# Substitutions in a minibinder against a META domain-containing protein from Cypionkella sp.

Target sequence: MKKLVLIAALLAGCVETATAGDPSSAFNTGDWLLATVDGKPVDWQATLNLGDKGKFSGQAPCNRYFGALDHSGDELTLGPIGATRMMCLQVKGEAEYFALLQGIDHISASEGELELSGAGHTLMFQQPIP

Starting minibinder: NDEDEPGIYRLDMKFYGKDENGEPYSEDVIFIVKAKNKKKAKEYRKELEKMLEENSSEFLSEEELEELLEDFFEYVREN

Computed backbone of the complex, before any changes:
Amino acid sequence: MKKLVLIAALLAGCVETATAGDPSSAFNTGDWLLATVDGKPVDWQATLNLGDKGKFSGQAPCNRYFGALDHSGDELTLGPIGATRMMCLQVKGEAEYFALLQGIDHISASEGELELSGAGHTLMFQQPIP
Amino acid sequence: NDEDEPGIYRLDMKFYGKDENGEPYSEDVIFIVKAKNKKKAKEYRKELEKMLEENSSEFLSEEELEELLEDFFEYVREN
């Protein structure tokens, strides 16, 4: 409670700032839920928010995570990932997820679907279609 | 040899501050970074530690932490 105030505030602030920085971006409309990796459903969970001010945040299987990104057209690079260090008995998928994010160099967004790819891998995220 | 390979490295860091009672505390945070070898990852760790000390009072504001993350990303890109 009294320790990760700065990190928790950053995660909340990232969500808020994600709505303000880039009005033309379809991918900054809230949390995206990871659906597949390389076309296969995963049995662990992750969310991603690609904020308007060149920031990302989300929930990995155990830790909340955040960082800066660089985006231009269909090119996307995620910088170093900062994360809380929570005590979780099971963290299946988290290290793999962070490694996949570090390899991303492309982004493609459409209604309800967000695709990130790079280093020979493809992540598909989804949101409910309104 | 892990030390000489490009890879994904984990940097375990500590934030220092004071709790709501004014007592010293520290908090563990991790950073995941891509680096061309272990020596470079250690250089990134040192720079991140320096940035944290320069920006650390009792607590970093949301804006201060955001700026630190952008500066660290830029450092990693350039080094």
């Amino acid at each position: 409670m009294k320790k990760l105030v700065l990190i928790a505030a950053l995660l909340a602030g990232c969500v808020e700032t994600a709505t303000a920085g880039d009005p033309s971006s379809a991918f900054n409309t809230g949390d995206w839920l990871l659906a597949t990796v390389d076309g296969k459903p995963v049995d662990w969970q992750a969310t991603l928010n690609l904020g308007d001010k060149g920031k990302f945040s989300g929930q990995a299987p155990c830790n909340r995570y955040f960082g800066a990104l660089d985006h231009s057209g269909d090119e996307l690079t995620l910088g170093p990932i900062g994360a809380t260090r929570m005590m979780c008995l099971q963290v299946k998928g988290e290290a793999e997820y962070f490694a996949l994010l570090q390899g991303i160099d492309h982004i493609s967004a459409s209604e309800g679907e967000l695709e990130l790819s790079g280093a020979g891998h493809t992540l598909m995220f989804q949101q409910p279609i309104p | 040899n892990d030390e000489d390979e490009p890879g994904i490295y984990r940097l375990d860091m500590k934030f220092y501050g004071k709790d709501e009672n004014g007592e010293p505390y520290s908090e563990d945070v991790i950073f995941i970074v891509k680096a061309k070898n272990k020596k470079k990852a250690k250089e990134y760790r040192k720079e991140l530690e320096k940035m944290l000390e320069e920006n650390s009072s009792e607590f970093l504001s949301e804006e201060e932490l955001e700026e630190l993350l952008e500066d660290f990303f830029e450092y990693v890109r350039e080094n």

All structures and binding outcomes here are computational predictions, not measured results.

## Trial 1: E27R

E27R likely made a poorer binder than the parent, the best design so far, which here was the starting sequence. The binder's E27, in strand 2, had only grazed target L4. The variant could not be placed reliably on the target, and so slight an original contact did not explain why reversing the charge hurt.

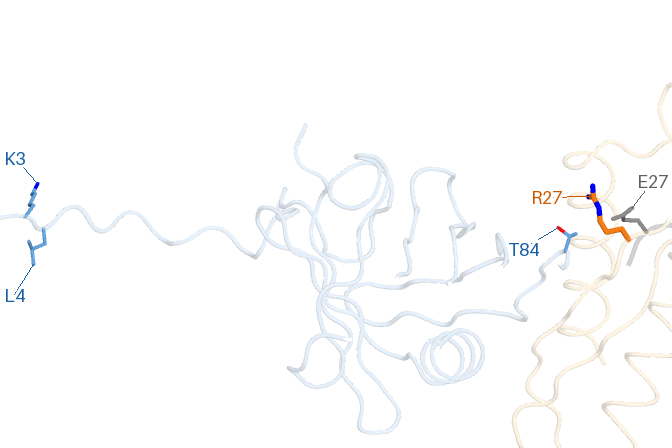
E27R near target K3, L4 and T84, with the old side chain gray, the new one orange and target residues blue. In every panel, a dashed line is a polar contact in that particular model; the description keeps to bonds found in a majority of the models.

## Trial 2: V33R

In the prediction, the V33R mutant looked like a big step backward. Binder V33, also in strand 2, had rested against target P80, and the variant had no dependable pose. A compact hydrocarbon suits a proline ring, so the long, charged arginine was probably a poor match.

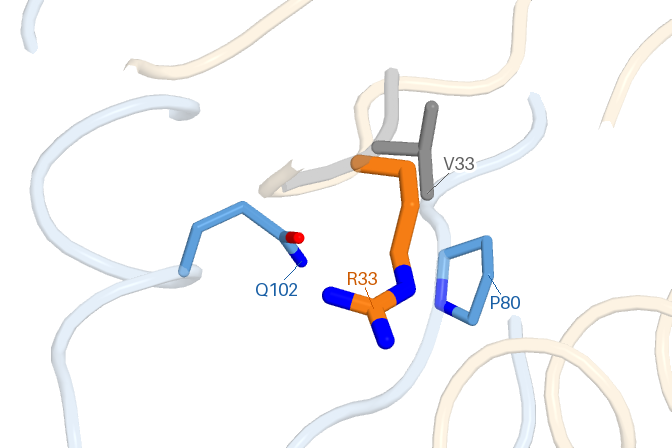
V33R beside target P80 and Q102, with the variant laid onto the parent's pose.

## Trial 3: E62D and F73L

This mutant was expected to bind far less avidly than the parent. In the binder's helix 2, E62 had merely brushed target C14, while F73 covered a broad patch of target A68, L69, D70 and T77 through P80. The variant's position was uncertain. Losing the aromatic ring was the more obvious suspect, though the substitutions were not separated.

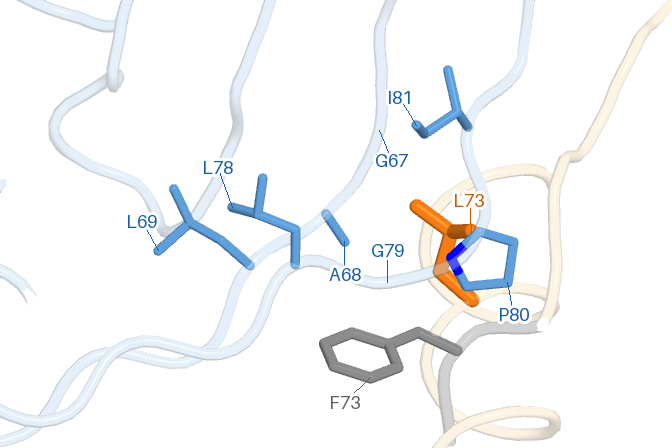
F73L near target A68, L69, G79 and P80, with the variant laid onto the parent's pose.

## Trial 4: E66M and F73M

Compared with the parent, E66M with F73M produced looser predicted binding. Binder E66, in helix 2, had formed a salt bridge with target K55. Methionine could supply neither that charge nor the flat face of F73, so either change might have contributed. The model found no convincing bound arrangement.

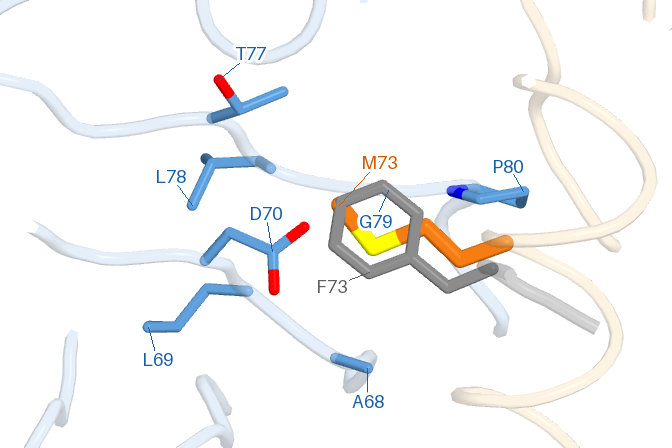
F73M among target A68, L69, D70 and T77 through P80.

## Trial 5: F72Y

In silico, the F72Y variant's affinity declined relative to the parent. Binder F72, in helix 2, had lain against target P80, and the variant could not be docked with confidence. Tyrosine kept the ring, which suggested that its extra hydroxyl lacked room or a polar partner.

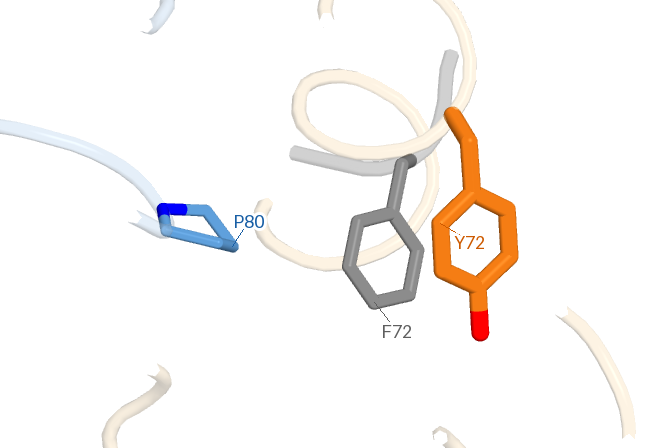
F72Y next to target P80.

## Trial 6: D28N

Against the parent, the binder carrying D28N showed a predicted loss of affinity. Its D28, in strand 2, had touched target R85, whereas the variant's contacts were unresolved. Asparagine has nearly the shape of aspartate but no charge, so an attraction to the arginine may have been lost.

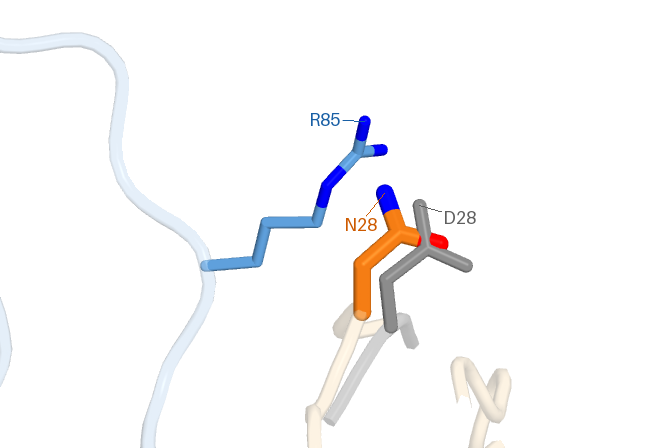
D28N alongside target R85.

## Trial 7: E27S and F72L

E27S with F72L likely gave a much poorer binder than the parent. The pair altered a marginal contact with target L4 and removed the aromatic ring from target P80, leaving no trustworthy pose. Changes at both positions had already fared badly alone, so neither could be singled out.

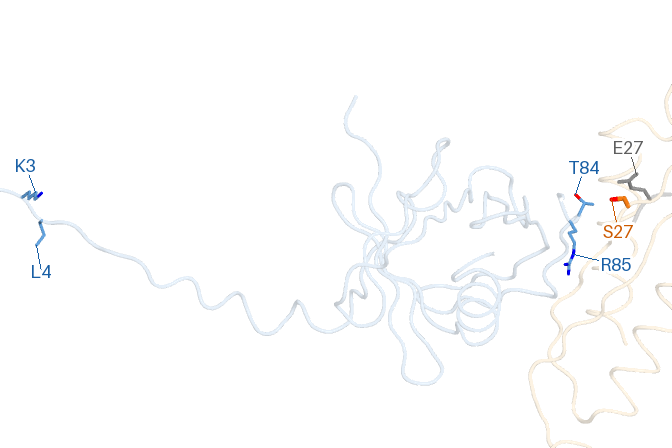
E27S near target K3, L4, T84 and R85.

## Trial 8: V76E

The modelled V76E mutant looked like a major setback. Binder V76, in helix 2, had only skimmed target P80, and the variant's placement was unreliable. A carboxylate may have been unwelcome beside the nonpolar cluster around that proline, although the faint original contact hardly accounted for so large a drop.

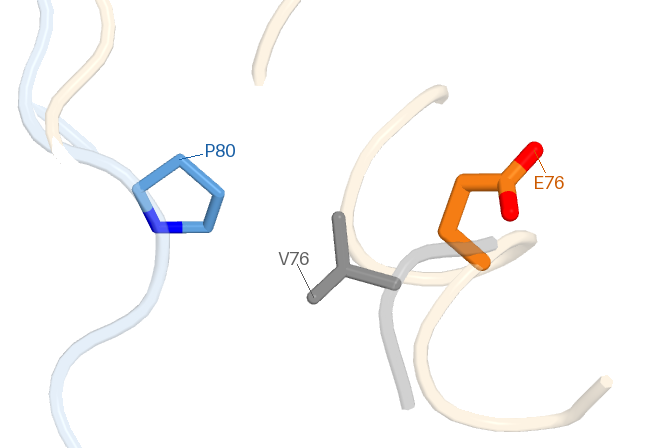
V76E near target P80, with the variant laid onto the parent's pose.

## Trial 9: I32M

The I32M mutant was predicted to hold the target less avidly than the parent. Binder I32, in strand 2, had made a backbone hydrogen bond with target I81 while its side chain met I81 and F98. No firm pose emerged for methionine. Isoleucine's branched shape favors strands and perhaps filled this hydrophobic spot better.

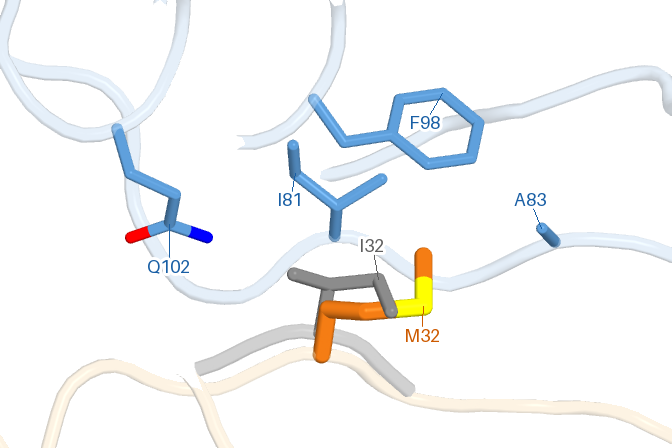
I32M among target I81, A83, F98 and Q102.

## Trial 10: R10G

Relative to the parent, R10G produced tighter computed binding. Binder R10, in strand 1, had held its positive charge close to target R85. Glycine made no lasting target contact, but binder D12 gained a salt bridge with R85, and binder L69 reached target P80. Removing the repulsion plausibly let the target's arginine pair with an acid. This variant became the parent.

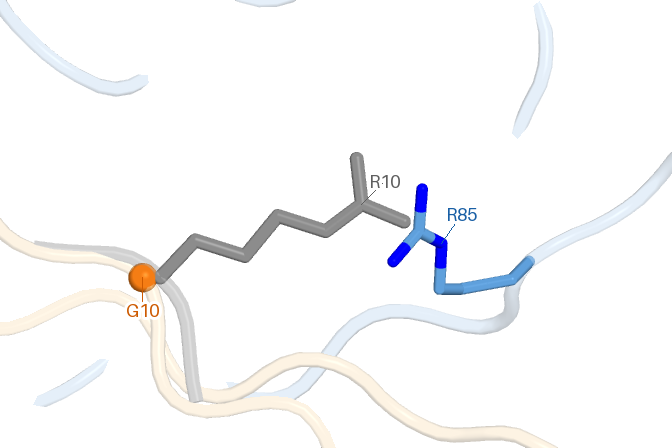
R10G near target R85.

## Trial 11: I8H and L69N

In silico, this variant's affinity fell far below the new parent's. Binder I8, in strand 1, had leaned on target A99 and Q102, and binder L69, in helix 2, on target F66 and P80. The variant had no credible pose. Both substitutions put polar groups where hydrocarbon had met the target, and either could have been costly.

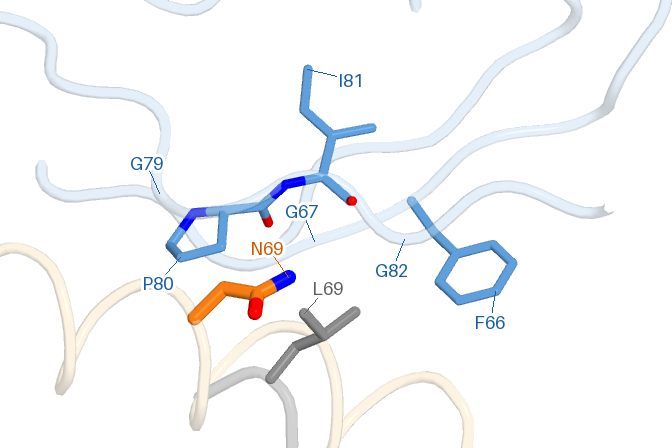
L69N near target F66, G67 and G79 through G82, with the variant laid onto the parent's pose.

## Trial 12: E62F and E66K

Compared with the parent, the binder carrying E62F and E66K showed a predicted gain in affinity. E62 had no persistent contact in this parent, but F62 settled against target F66. Binder K66 still touched target K55, while the salt bridge passed to binder E70. Binder K34 also gained contact with target Q102, and binder L69 lost target P80.

The new aromatic contact may have helped, and the replacement salt bridge may have offset putting one lysine beside another. Neither substitution was tested alone, and both were carried forward.

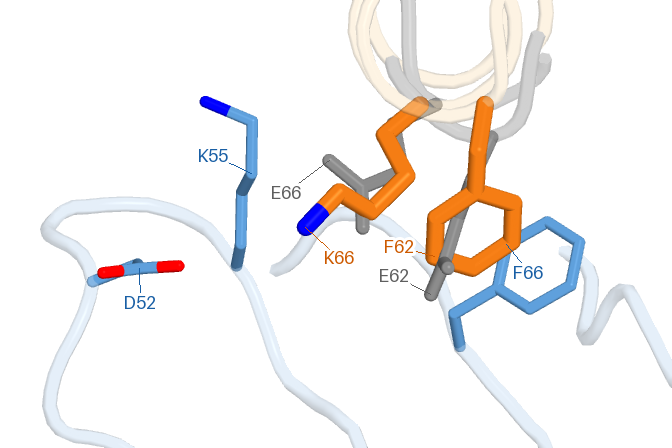
E66K and E62F with target D52, K55 and F66.

## Trial 13: I8T and V76L

I8T with V76L was likely a far weaker binder than the parent. The binder's T8 lost the hold that I8 had on target A99 and Q102, while its L76 made fuller contact with target P80 than valine had. The lost packing may have outweighed the gain, but leucine could also have been at fault, since the earlier change at 76 had fared badly too.

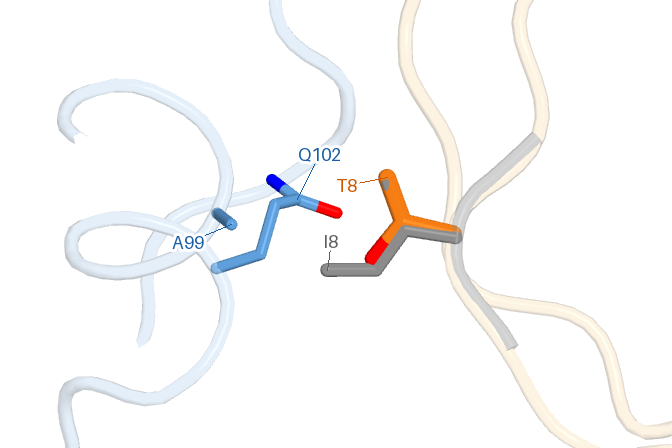
I8T beside target A99 and Q102.

## Trial 14: F73Y

Computationally, the F73Y mutant looked like a step backward. Binder Y73 stayed against target A68, L69, G79 and P80 but lost phenylalanine's contacts with target D70 and T77. The added hydroxyl probably kept the ring from seating in the same way.

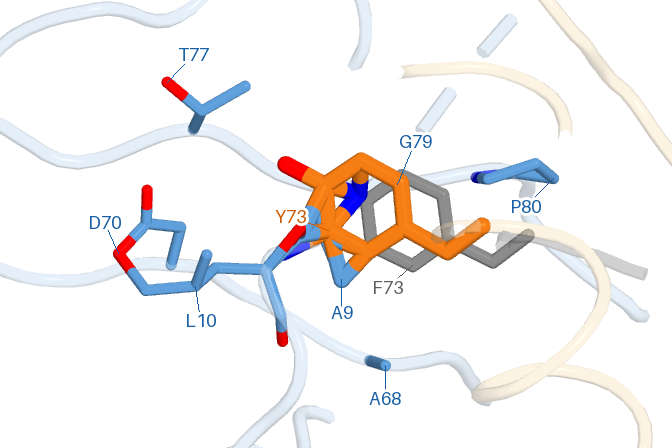
F73Y with target A68, D70, T77, G79 and P80.

## Trial 15: K34S and F73S

This mutant was expected to bind less avidly than the parent. In strand 2, binder S34 still hydrogen-bonded to target Q102 but lacked lysine's packing against it. Binder S73 barely reached target A68, G79 and P80, although binder L69 picked up target G67 and binder V76 closed on P80. Those contacts may have cushioned the loss of the ring, whose cost could not be separated from that of K34S.

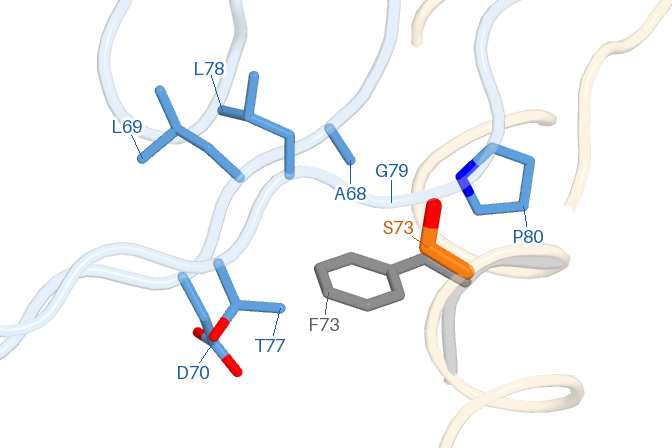
F73S near target A68, L69, D70 and T77 through P80.

## Trial 16: L65Y and L69Q

Set against the parent, L65Y with L69Q produced much looser predicted binding. Both helix 2 leucines had touched target F66, and so did their replacements. Binder Q69 added a hydrogen bond to that residue's backbone and a contact with target G67, while binder E27 gained a salt bridge with target R64. The contacts did not explain the decline, though burying polar groups may have cost more than the new bonds returned.

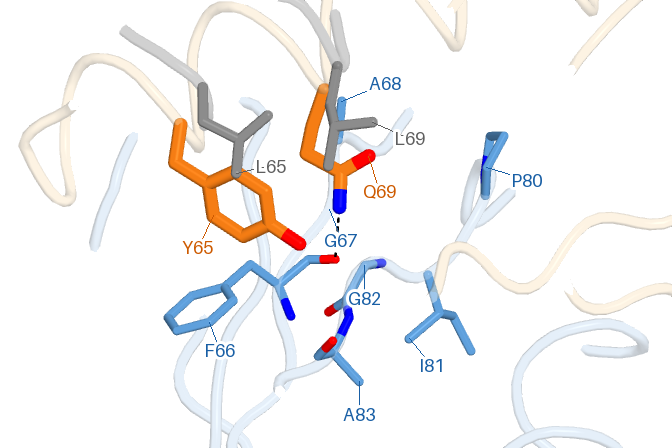
L69Q and L65Y near target F66, G67, A68 and P80 through A83.

## Trial 17: I30V and E70V

In silico, this variant's affinity improved over the parent. In strand 2, binder V30 kept isoleucine's backbone hydrogen bond with target A83 and its contacts with A83 and R85. In helix 2, binder V70 gave up the salt bridge with target K55 but stayed against target A68. Valine may have suited that small nonpolar neighbor better than glutamate, but the benefit could not be assigned to either substitution. Both were kept.

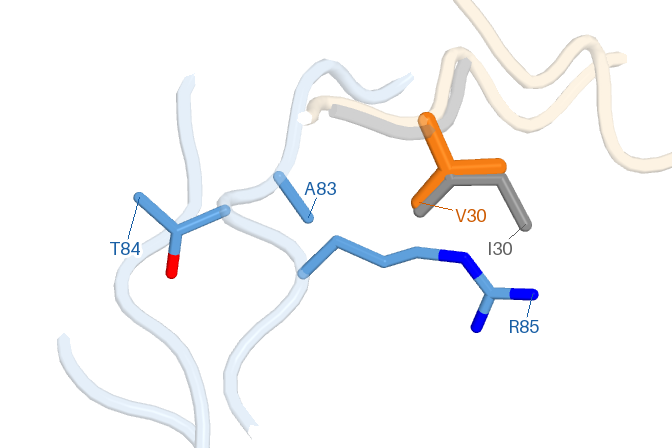
I30V beside target A83, T84 and R85.

## Trial 18: S56N and L60A

In comparison to the parent, the binder carrying S56N and L60A showed a computed loss of affinity. Neither loop position held a stable target contact before or after. Elsewhere, binder F62 gained target T84 and binder L69 gained target G67, so the contacts offered no explanation. An effect on the binder's own fold was possible.

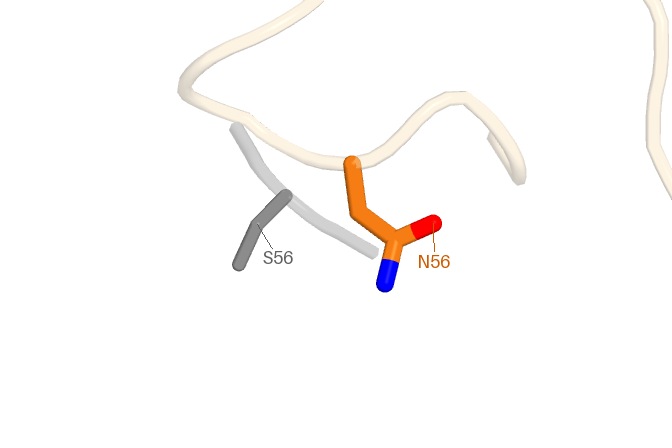
S56N, with no target residue close enough to be drawn.

## The final design

The best design came from trial 17 and carried R10G, I30V, E62F, E66K and E70V. It was predicted to bind far better than the start, with a confidently modelled interface.

Final sequence: NDEDEPGIYGLDMKFYGKDENGEPYSEDVVFIVKAKNKKKAKEYRKELEKMLEENSSEFLSFEELKELLVDFFEYVREN

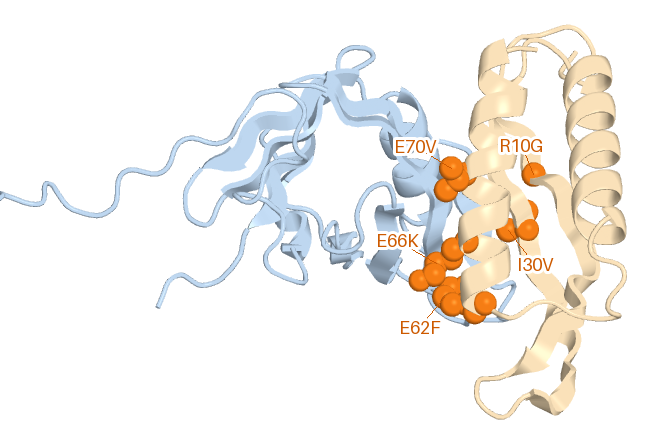
The final complex, with the target pale blue, the binder pale orange and side chains that differ from the start as orange spheres.

## What this target wants from a binder

The predictions favored a binder strand paired with the target's, with backbone hydrogen bonds from binder D28, V30 and I32 to target R85, A83 and I81. Branched hydrophobic side chains suited binder positions 30, 32 and 33, with I32 against target F98 and V33 against target P80. Binder I8 and K34 reached the target helix at A99 and Q102, and both were replaced only in pairs that lost ground.

On helix 2, the predictions favored phenylalanine at 72 and 73, both against target P80, with F73 spreading across to target A68, D70 and T77. Every variant that changed either did worse, even with tyrosine. Binder F62, L65 and L69 gathered around target F66, and binder V70 met target A68. Nonpolar side chains appeared to suit these sites, though the evidence came from paired substitutions.

Near target R85, the predictions favored acids at binder 12 and 28 and the removal of arginine from 10. Target K55 was more flexible in its partners, forming a salt bridge with binder E66, then E70 and finally E67, while binder R77 paired with target D70 in the final model. The changes to avoid were charged side chains at binder 33 and 76 beside target P80, arginine at 27 and, more tentatively, polar replacements at 8 and 69, even when they added a hydrogen bond.